Student: The target is a FAS1 domain-containing protein: MADIVDIAVGAGSFQTLVTAVQVAGLVETLKSPGPFTVFAPNDDAFAKLPPGTIQTLVQNIPQLTRILTYHVVPGKLTRDDLAQLGTVTSVEGSSIKIDCTDGFEVKNATVVAADIIADNGVIHVIDTVILMG

The starting nanobody, numbered sequentially along its chain, is: QVQLVESGGGLVQAGGSLRLSCAASGYDFDNYTVGWFRQAPGKEREGVAAMNLREGATLYADSVKGRFTISRDKGKNTVYLQMDSLKPEDTATYYCAAFRHIRGRVEDEHWGQGTQVTVSS

Backbone model:
């Protein structure tokens, strides 16, 4: 019933992420059967970005797409699954390091709400936007 | 093949308004995200606004938010940039561009030729 996009829209705390996904044209992809695991920055996470960062995203829509797909991993991966894997590969193609030894860290971000189950995947809410490299 | 033509540029005094148009020809335009970009002499091109034509979602650069409005006329296959409260810093060549995603990648990218906007003090 509720896919990843439905949950993000309904929560109200992902307004920037939802807008970015819509502008990038990724809604249809993220509503497909997947499954997907999404590391979803909330609005507070986007607010941590330097001034002018949104301007950079509109400058290069292909780059916006790559950043958004870096937050998406194939599979329905819970915290425990991610801890066992240690490293995952995003839809964008780059690696993401997982560290669950003291909390739940995804690259440089902390997961603030884990294991939100959707019809087509799992959402883990993160406190910082993650970037390739 | 999508072709884009910008119009509506010109000279305007600070505080004034202009409305830019991006007229599109071609098949399946509603599956694109359209962006407005600008480039002043000696500066890098910067995006100012974008609109996904299917979803209607918009995104603005902080420097223009509240002053510029992107919109569309579905009947005319045209996207607009309404520019209000113009400043000399807005002086640039303005371009529209259309992007289409297939399977999460940009597969199609088209640019217009540009229209000059000059804002005098």
């Amino acid at each position: 019933m509720a896919d990843i996009v439905d949950i993000a829209v309904g929560a109200g705390s992902f307004q920037t992420l939802v807008t970015a996904v819509q502008v990038a044209g990724l809604v249809e992809t993220l509503k497909s059967p997947g499954p997907f695991t999404v590391f979803a920055p909330n609005d507070d996470a986007f607010a941590k970005l330097p001034p002018g960062t949104i301007q950079t995203l509109v400058q290069n829509i292909p780059q916006l797409t790559r950043i958004l797909t870096y937050h998406v991993v194939p599979g329905k991966l819970t915290r425990d699954d991610l801890a066992q894997l240690g490293t995952v590969t995003s839809v964008e193609g780059s690696s993401i390091k997982i560290d669950c030894t003291d909390g739940f860290e995804v690259k440089n971000a902390t997961v603030v709400a884990a294991d939100i189950i959707a019809d087509n995947g799992v959402i883990h809410v993160i406190d910082t936007v993650i970037l390739m490299g | 093949q999508v072709q884009l033509v910008e119009s509506g540029g010109g000279l305007v005094q600070a505080g004034g308004s202009l409305r830019l148009s991006c007229a599109a020809s071609g098949y399946d335009f509603d599956n694109y995200t359209v962006g407005w970009f600008r480039q002043a002499p000696g500066k890098e091109r910067e995006g100012v606004a974008a609109m996904n034509l299917r979803e209607g979602a918009t995104l603005y650069a902080d420097s223009v938010k509240g002053r510029f409005t992107i919109s569309r006329d579905k009947g005319k296959n045209t996207v607009y940039l309404q520019m209000d409260s113009l400043k000399p810093e807005d002086t640039a060549t303005y371009y529209c561009a259309a992007f289409r995603h297939i399977r999460g990648r940009v597969e199609d990218e088209h640019w217009g030729q540009g229209t000059q906007v000059t804002v005098s003090s």

Tutor: All structures and outcomes here are computed, with no experimental confirmation.

Student: The binder's Thr58 grazes target Thr19 and Val23, while its His101 packs against and hydrogen-bonds to target Thr65. How does mutating threonine 58 to alanine and histidine 101 to phenylalanine compare with the start?

Tutor: This mutant is predicted to outperform it and becomes the parent sequence. Ala58 stays peripheral, while Phe101 loses the hydrogen bond but packs against target Ala24, Ile61 and Thr65. Binder Ala50 gains target Ile61, and binder Leu59 gains Thr19 and Ala20. Extra nonpolar contact may help, though neither mutation can be credited alone.

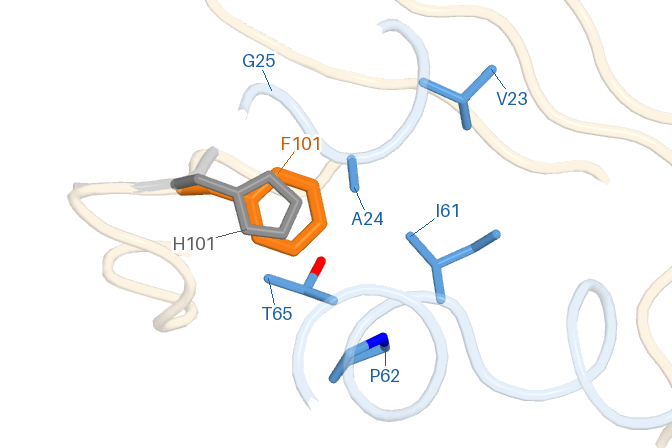
Histidine 101 (gray) to phenylalanine (orange), with target residues including Ala24, Ile61 and Thr65 in blue. Throughout, dashed lines are the polar contacts of just the one model drawn; some don't hold up in repeat predictions, and the text doesn't count them.

Student: Binder Ala50 touches target Ile61, and binder Val106 touches Pro62. What consequence do alanine 50 to phenylalanine and valine 106 to tyrosine have?

Tutor: Predicted binding becomes far weaker, and no reliable pose emerges. Either larger side chain could crowd the target's helical surface.

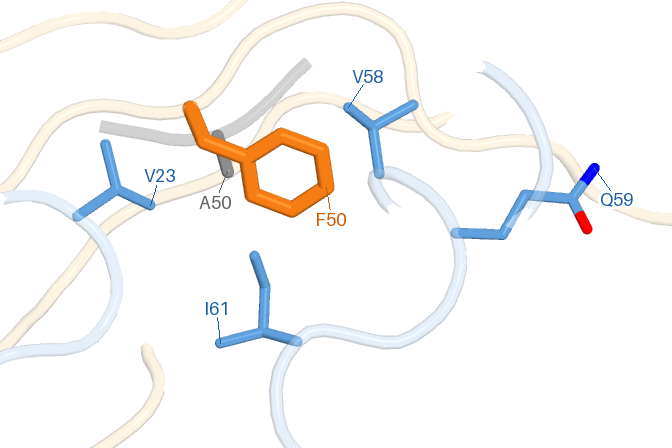
Alanine 50 to phenylalanine, with target Val23, Val58, Gln59 and Ile61.

Student: In CDR3, Phe99 rests on target Ile61 and Pro62. Phenylalanine 99 to tyrosine: good idea or bad?

Tutor: Good idea: predicted affinity rises, and the mutation is kept. Tyr99 retains both partners, while binder Ala50 loses Ile61. The contacts don't explain the gain.

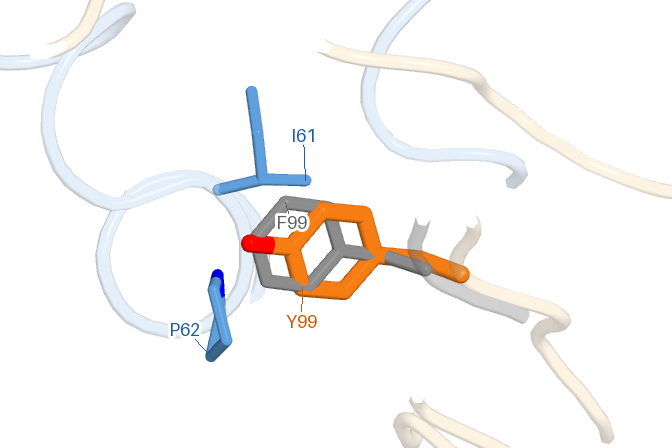
Phenylalanine 99 to tyrosine, with target Ile61 and Pro62.

Student: Binder Phe101 now sits against target Ala24, Gly25, Ile61 and Thr65. Could phenylalanine 101 to tyrosine boost binding?

Tutor: No, predicted binding falls sharply, and the model cannot place the binder with confidence. This largely nonpolar site may lack room or a partner for the hydroxyl.

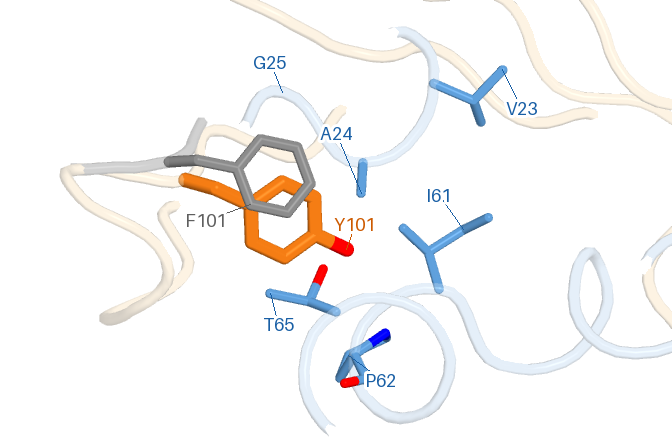
Phenylalanine 101 to tyrosine, with target Ala24, Gly25, Ile61 and Thr65.

Student: In CDR2, Glu55 lies against target Gln22 and Val27. Describe how the glutamate 55 to tyrosine mutant binds.

Tutor: It is predicted to bind more tightly and becomes the parent sequence. Tyr55 keeps both contacts and hydrogen-bonds to target Glu28. Replacing a negative charge near that glutamate with a hydrogen-bond donor probably helps.

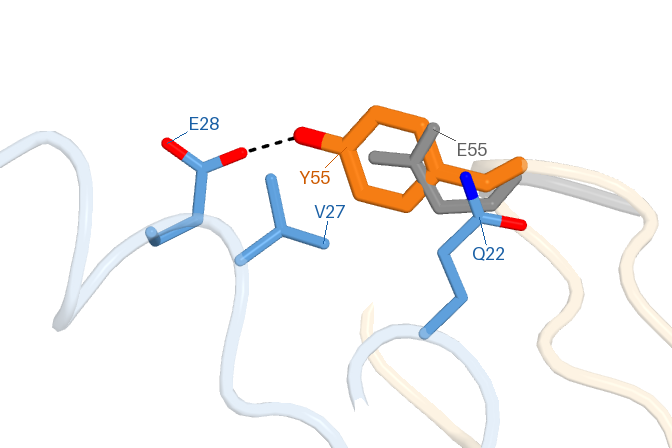
Glutamate 55 to tyrosine, with target Gln22, Val27 and Glu28.

Student: Nearby, binder Ala57 touches target Thr19 and Gln22. How does alanine 57 to glycine compare with the parent sequence?

Tutor: It outperforms the parent in the prediction and is carried forward. The Gly57 backbone hydrogen-bonds to Gln22, and binder Glu46 gains a hydrogen bond to target Gln55. Losing the methyl may let the loop settle closer.

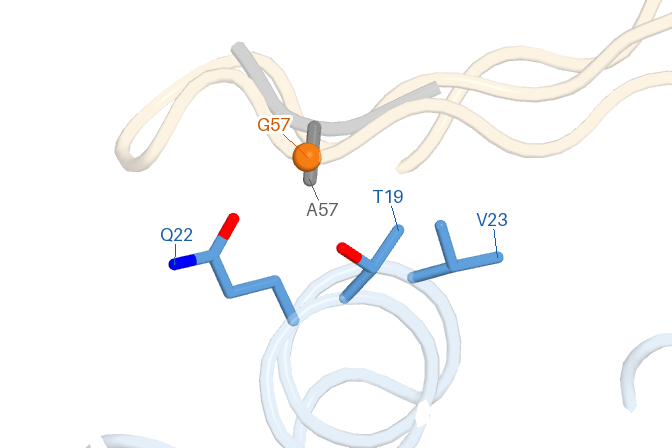
Alanine 57 to glycine, with target Thr19, Gln22 and Val23.

Student: Glu107, in CDR3, has no lasting target contact. What consequence does glutamate 107 to serine have?

Tutor: Essentially none for predicted binding, so the parent sequence stays. Serine makes no lasting contact either, which probably explains it.

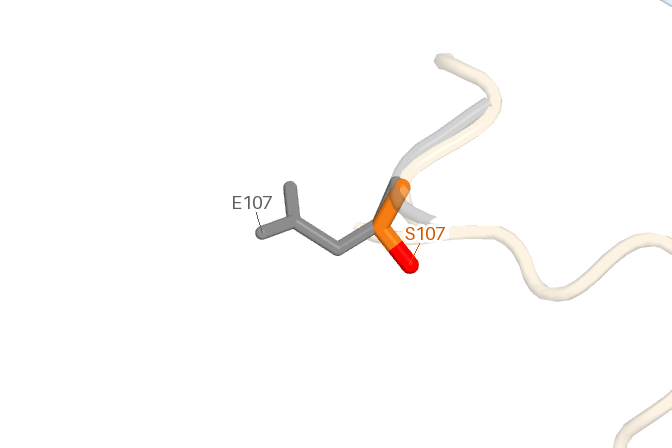
Glutamate 107 to serine, with no target residue close enough to draw.

Student: Phe29, in CDR1, also lacks a steady partner on the target. Is phenylalanine 29 to serine a good idea?

Tutor: Neither good nor bad: predicted binding holds steady, and Phe29 stays. Serine also sits off the interface, though this says little about the nanobody's own stability.

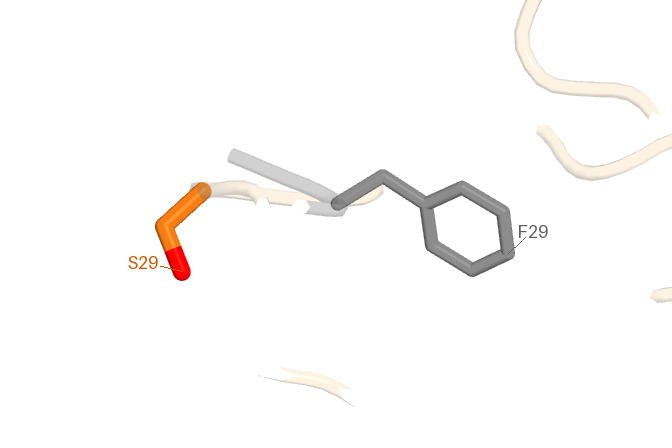
Phenylalanine 29 to serine, with no target residue within drawing range.

Student: Binder Phe101 currently contacts target Ala24, Gly25 and Ile61. Could phenylalanine 101 to glutamine boost binding?

Tutor: No, it greatly reduces predicted binding. Gln101 hydrogen-bonds to the target's Ala24 backbone and to Thr65, which it also packs against, but it loses Ile61. Polar bonds apparently cannot replace the ring's nonpolar packing.

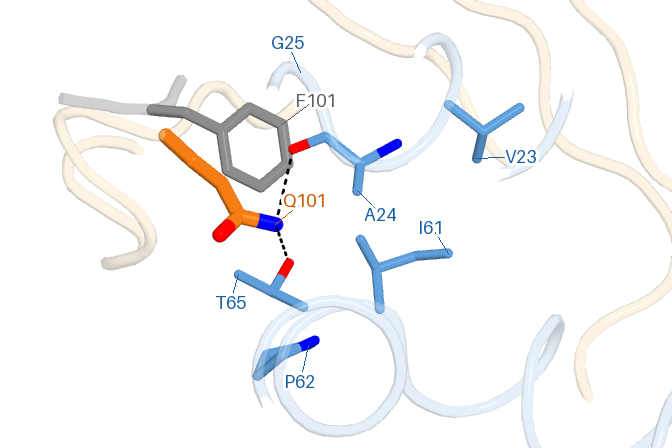
Phenylalanine 101 to glutamine, with target Ala24, Gly25, Ile61 and Thr65.

Student: Leu59, in CDR2, nestles against target Thr19, Val23 and Val58. Describe how leucine 59 to phenylalanine binds.

Tutor: Far more weakly than the parent sequence, by prediction. The binder adopts a different pose, with Phe59 against target Pro33 and Asn120. The rigid ring is probably too bulky for the spot leucine fills.

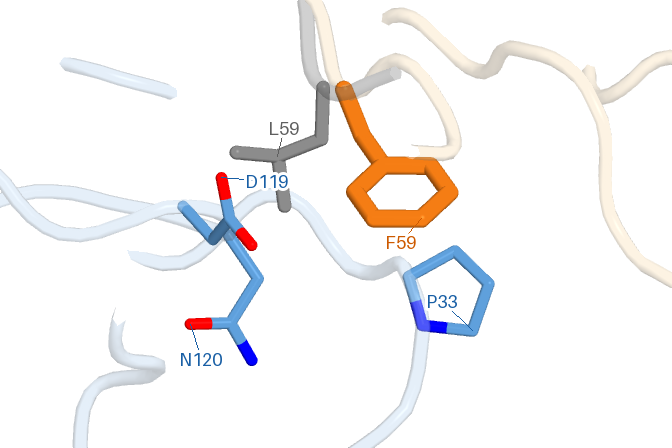
Leucine 59 to phenylalanine, the old binder laid onto the new pose, with target Pro33, Asp119 and Asn120.

Student: Binder Arg103 only brushes target Thr29, and binder Glu107 has no steady contact. How does arginine 103 to glycine with glutamate 107 to serine compare?

Tutor: Its predicted binding closely matches the parent sequence, which stays. Both positions remain marginal. Binder Arg54 loses its salt bridge to target Glu28, suggesting that this pairing is not essential.

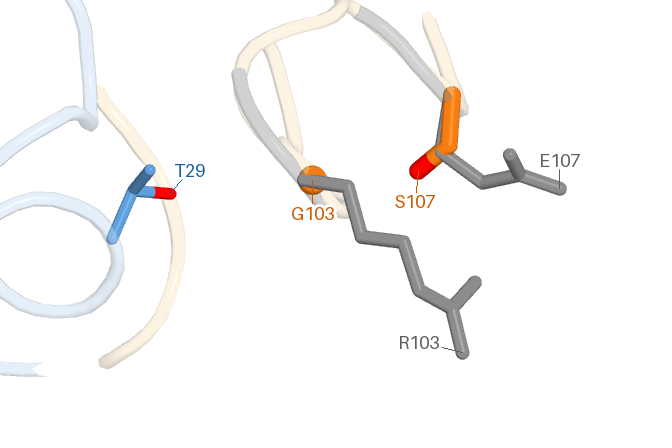
Arginine 103 to glycine and glutamate 107 to serine, with target Thr29.

Student: Binder Tyr55 engages target Gln22, Val27 and Glu28, while binder Glu109 skims Pro62. What follows from tyrosine 55 to lysine and glutamate 109 to glycine?

Tutor: Predicted binding becomes much weaker, with no dependable pose. Losing the tyrosine's contacts is a plausible cause, even though lysine could in principle pair with Glu28, but the glycine may contribute too.

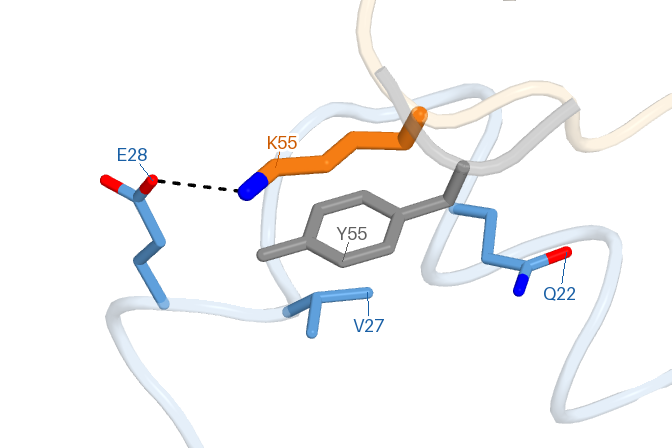
Tyrosine 55 to lysine, with target Gln22, Val27 and Glu28.

Student: Binder Ala58 lightly touches target Thr19 and Val23. Alanine 58 to tryptophan: good idea or bad?

Tutor: Bad idea: predicted binding drops. Trp58 adds no real packing. The binder's Gly47 backbone gains a hydrogen bond to target Gln59, but its Phe37 loses Gln59, and its Glu46 and Ala61 lose their contacts with target Gln55. The bulk may shift how the framework sits.

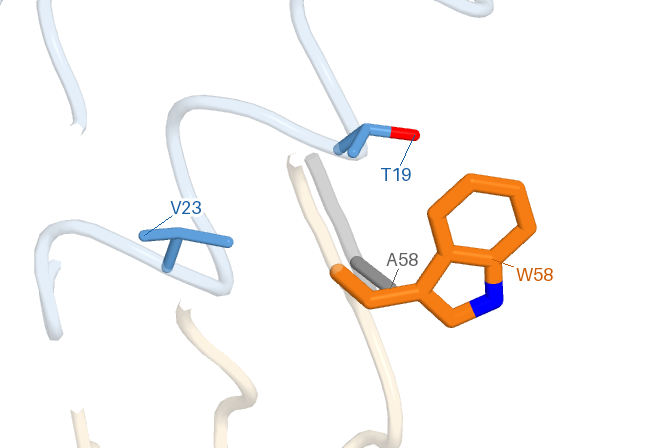
Alanine 58 to tryptophan, with target Thr19 and Val23.

Student: Binder Tyr55 packs against target Gln22 and Val27 and hydrogen-bonds to Glu28. Could tyrosine 55 to valine boost binding?

Tutor: No, predicted binding is far poorer. Val55 reaches only Gln22. It seems too short to touch Val27, as both glutamate and tyrosine do, and it has no donor for Glu28.

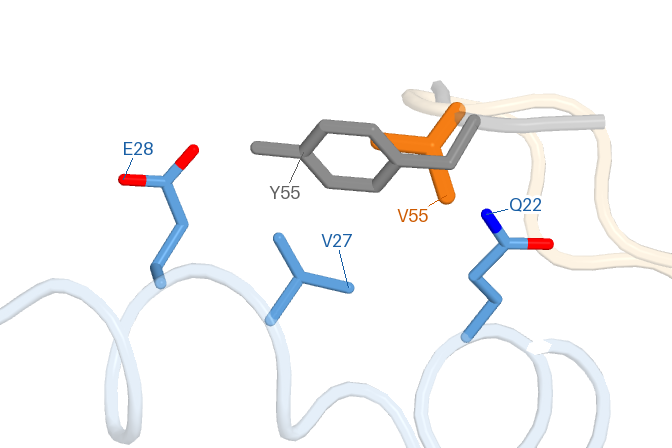
Tyrosine 55 to valine, with target Gln22, Val27 and Glu28.

Student: Arg103, in CDR3, has just a glancing contact with target Thr29. Describe how arginine 103 to asparagine binds.

Tutor: It is predicted to bind about as the parent sequence does, and is not kept. Asn103 likewise brushes Thr29, and binder Leu59 picks up target Ala20. Position 103 seems too peripheral to matter much.

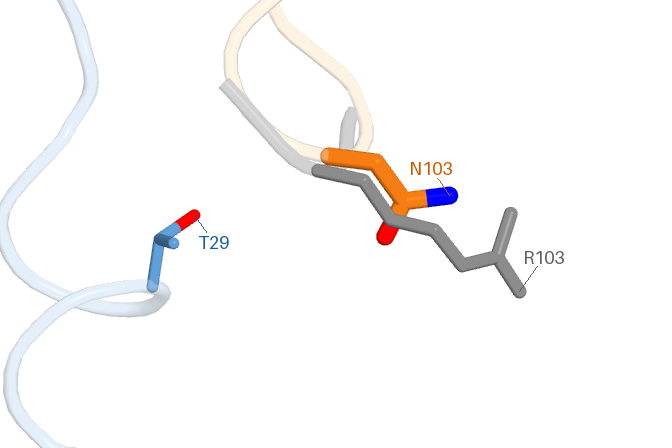
Arginine 103 to asparagine, with target Thr29.

Student: Which design is best overall?

Tutor: The one carrying Tyr55, Gly57, Ala58, Tyr99 and Phe101, which has a confidently modelled interface and is predicted to bind far better than the start: QVQLVESGGGLVQAGGSLRLSCAASGYDFDNYTVGWFRQAPGKEREGVAAMNLRYGGALYADSVKGRFTISRDKGKNTVYLQMDSLKPEDTATYYCAAYRFIRGRVEDEHWGQGTQVTVSS

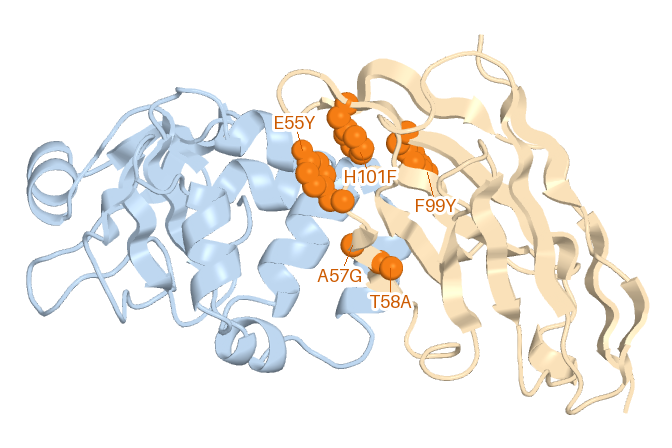
The final complex, target pale blue and binder pale orange, with side chains that differ from the start as orange spheres.

Student: What does this target want from a binder?

Tutor: The predictions favor close packing on its helices, supported by hydrogen bonds. In CDR3, that means phenylalanine at 101 against target Ala24, Gly25 and Ile61, and tyrosine at 99 over Ile61 and Pro62. In CDR2, it means tyrosine at 55 reaching target Val27 and Glu28, glycine at 57 offering its backbone to Gln22, and leucine at 59 against Thr19, Val23 and Val58.

Binder Thr33 and Asn52 bond to the target's backbone, and framework Phe37, Glu46 and Ala61 meet target Gln55 or Gln59, though none of these is varied here. Binder positions 29, 103 and 107 appear tolerant.

The predictions argue against tyrosine or glutamine at 101, a short side chain like valine at 55, bulky rings at 58 or 59, and enlarging 50 and 106 together.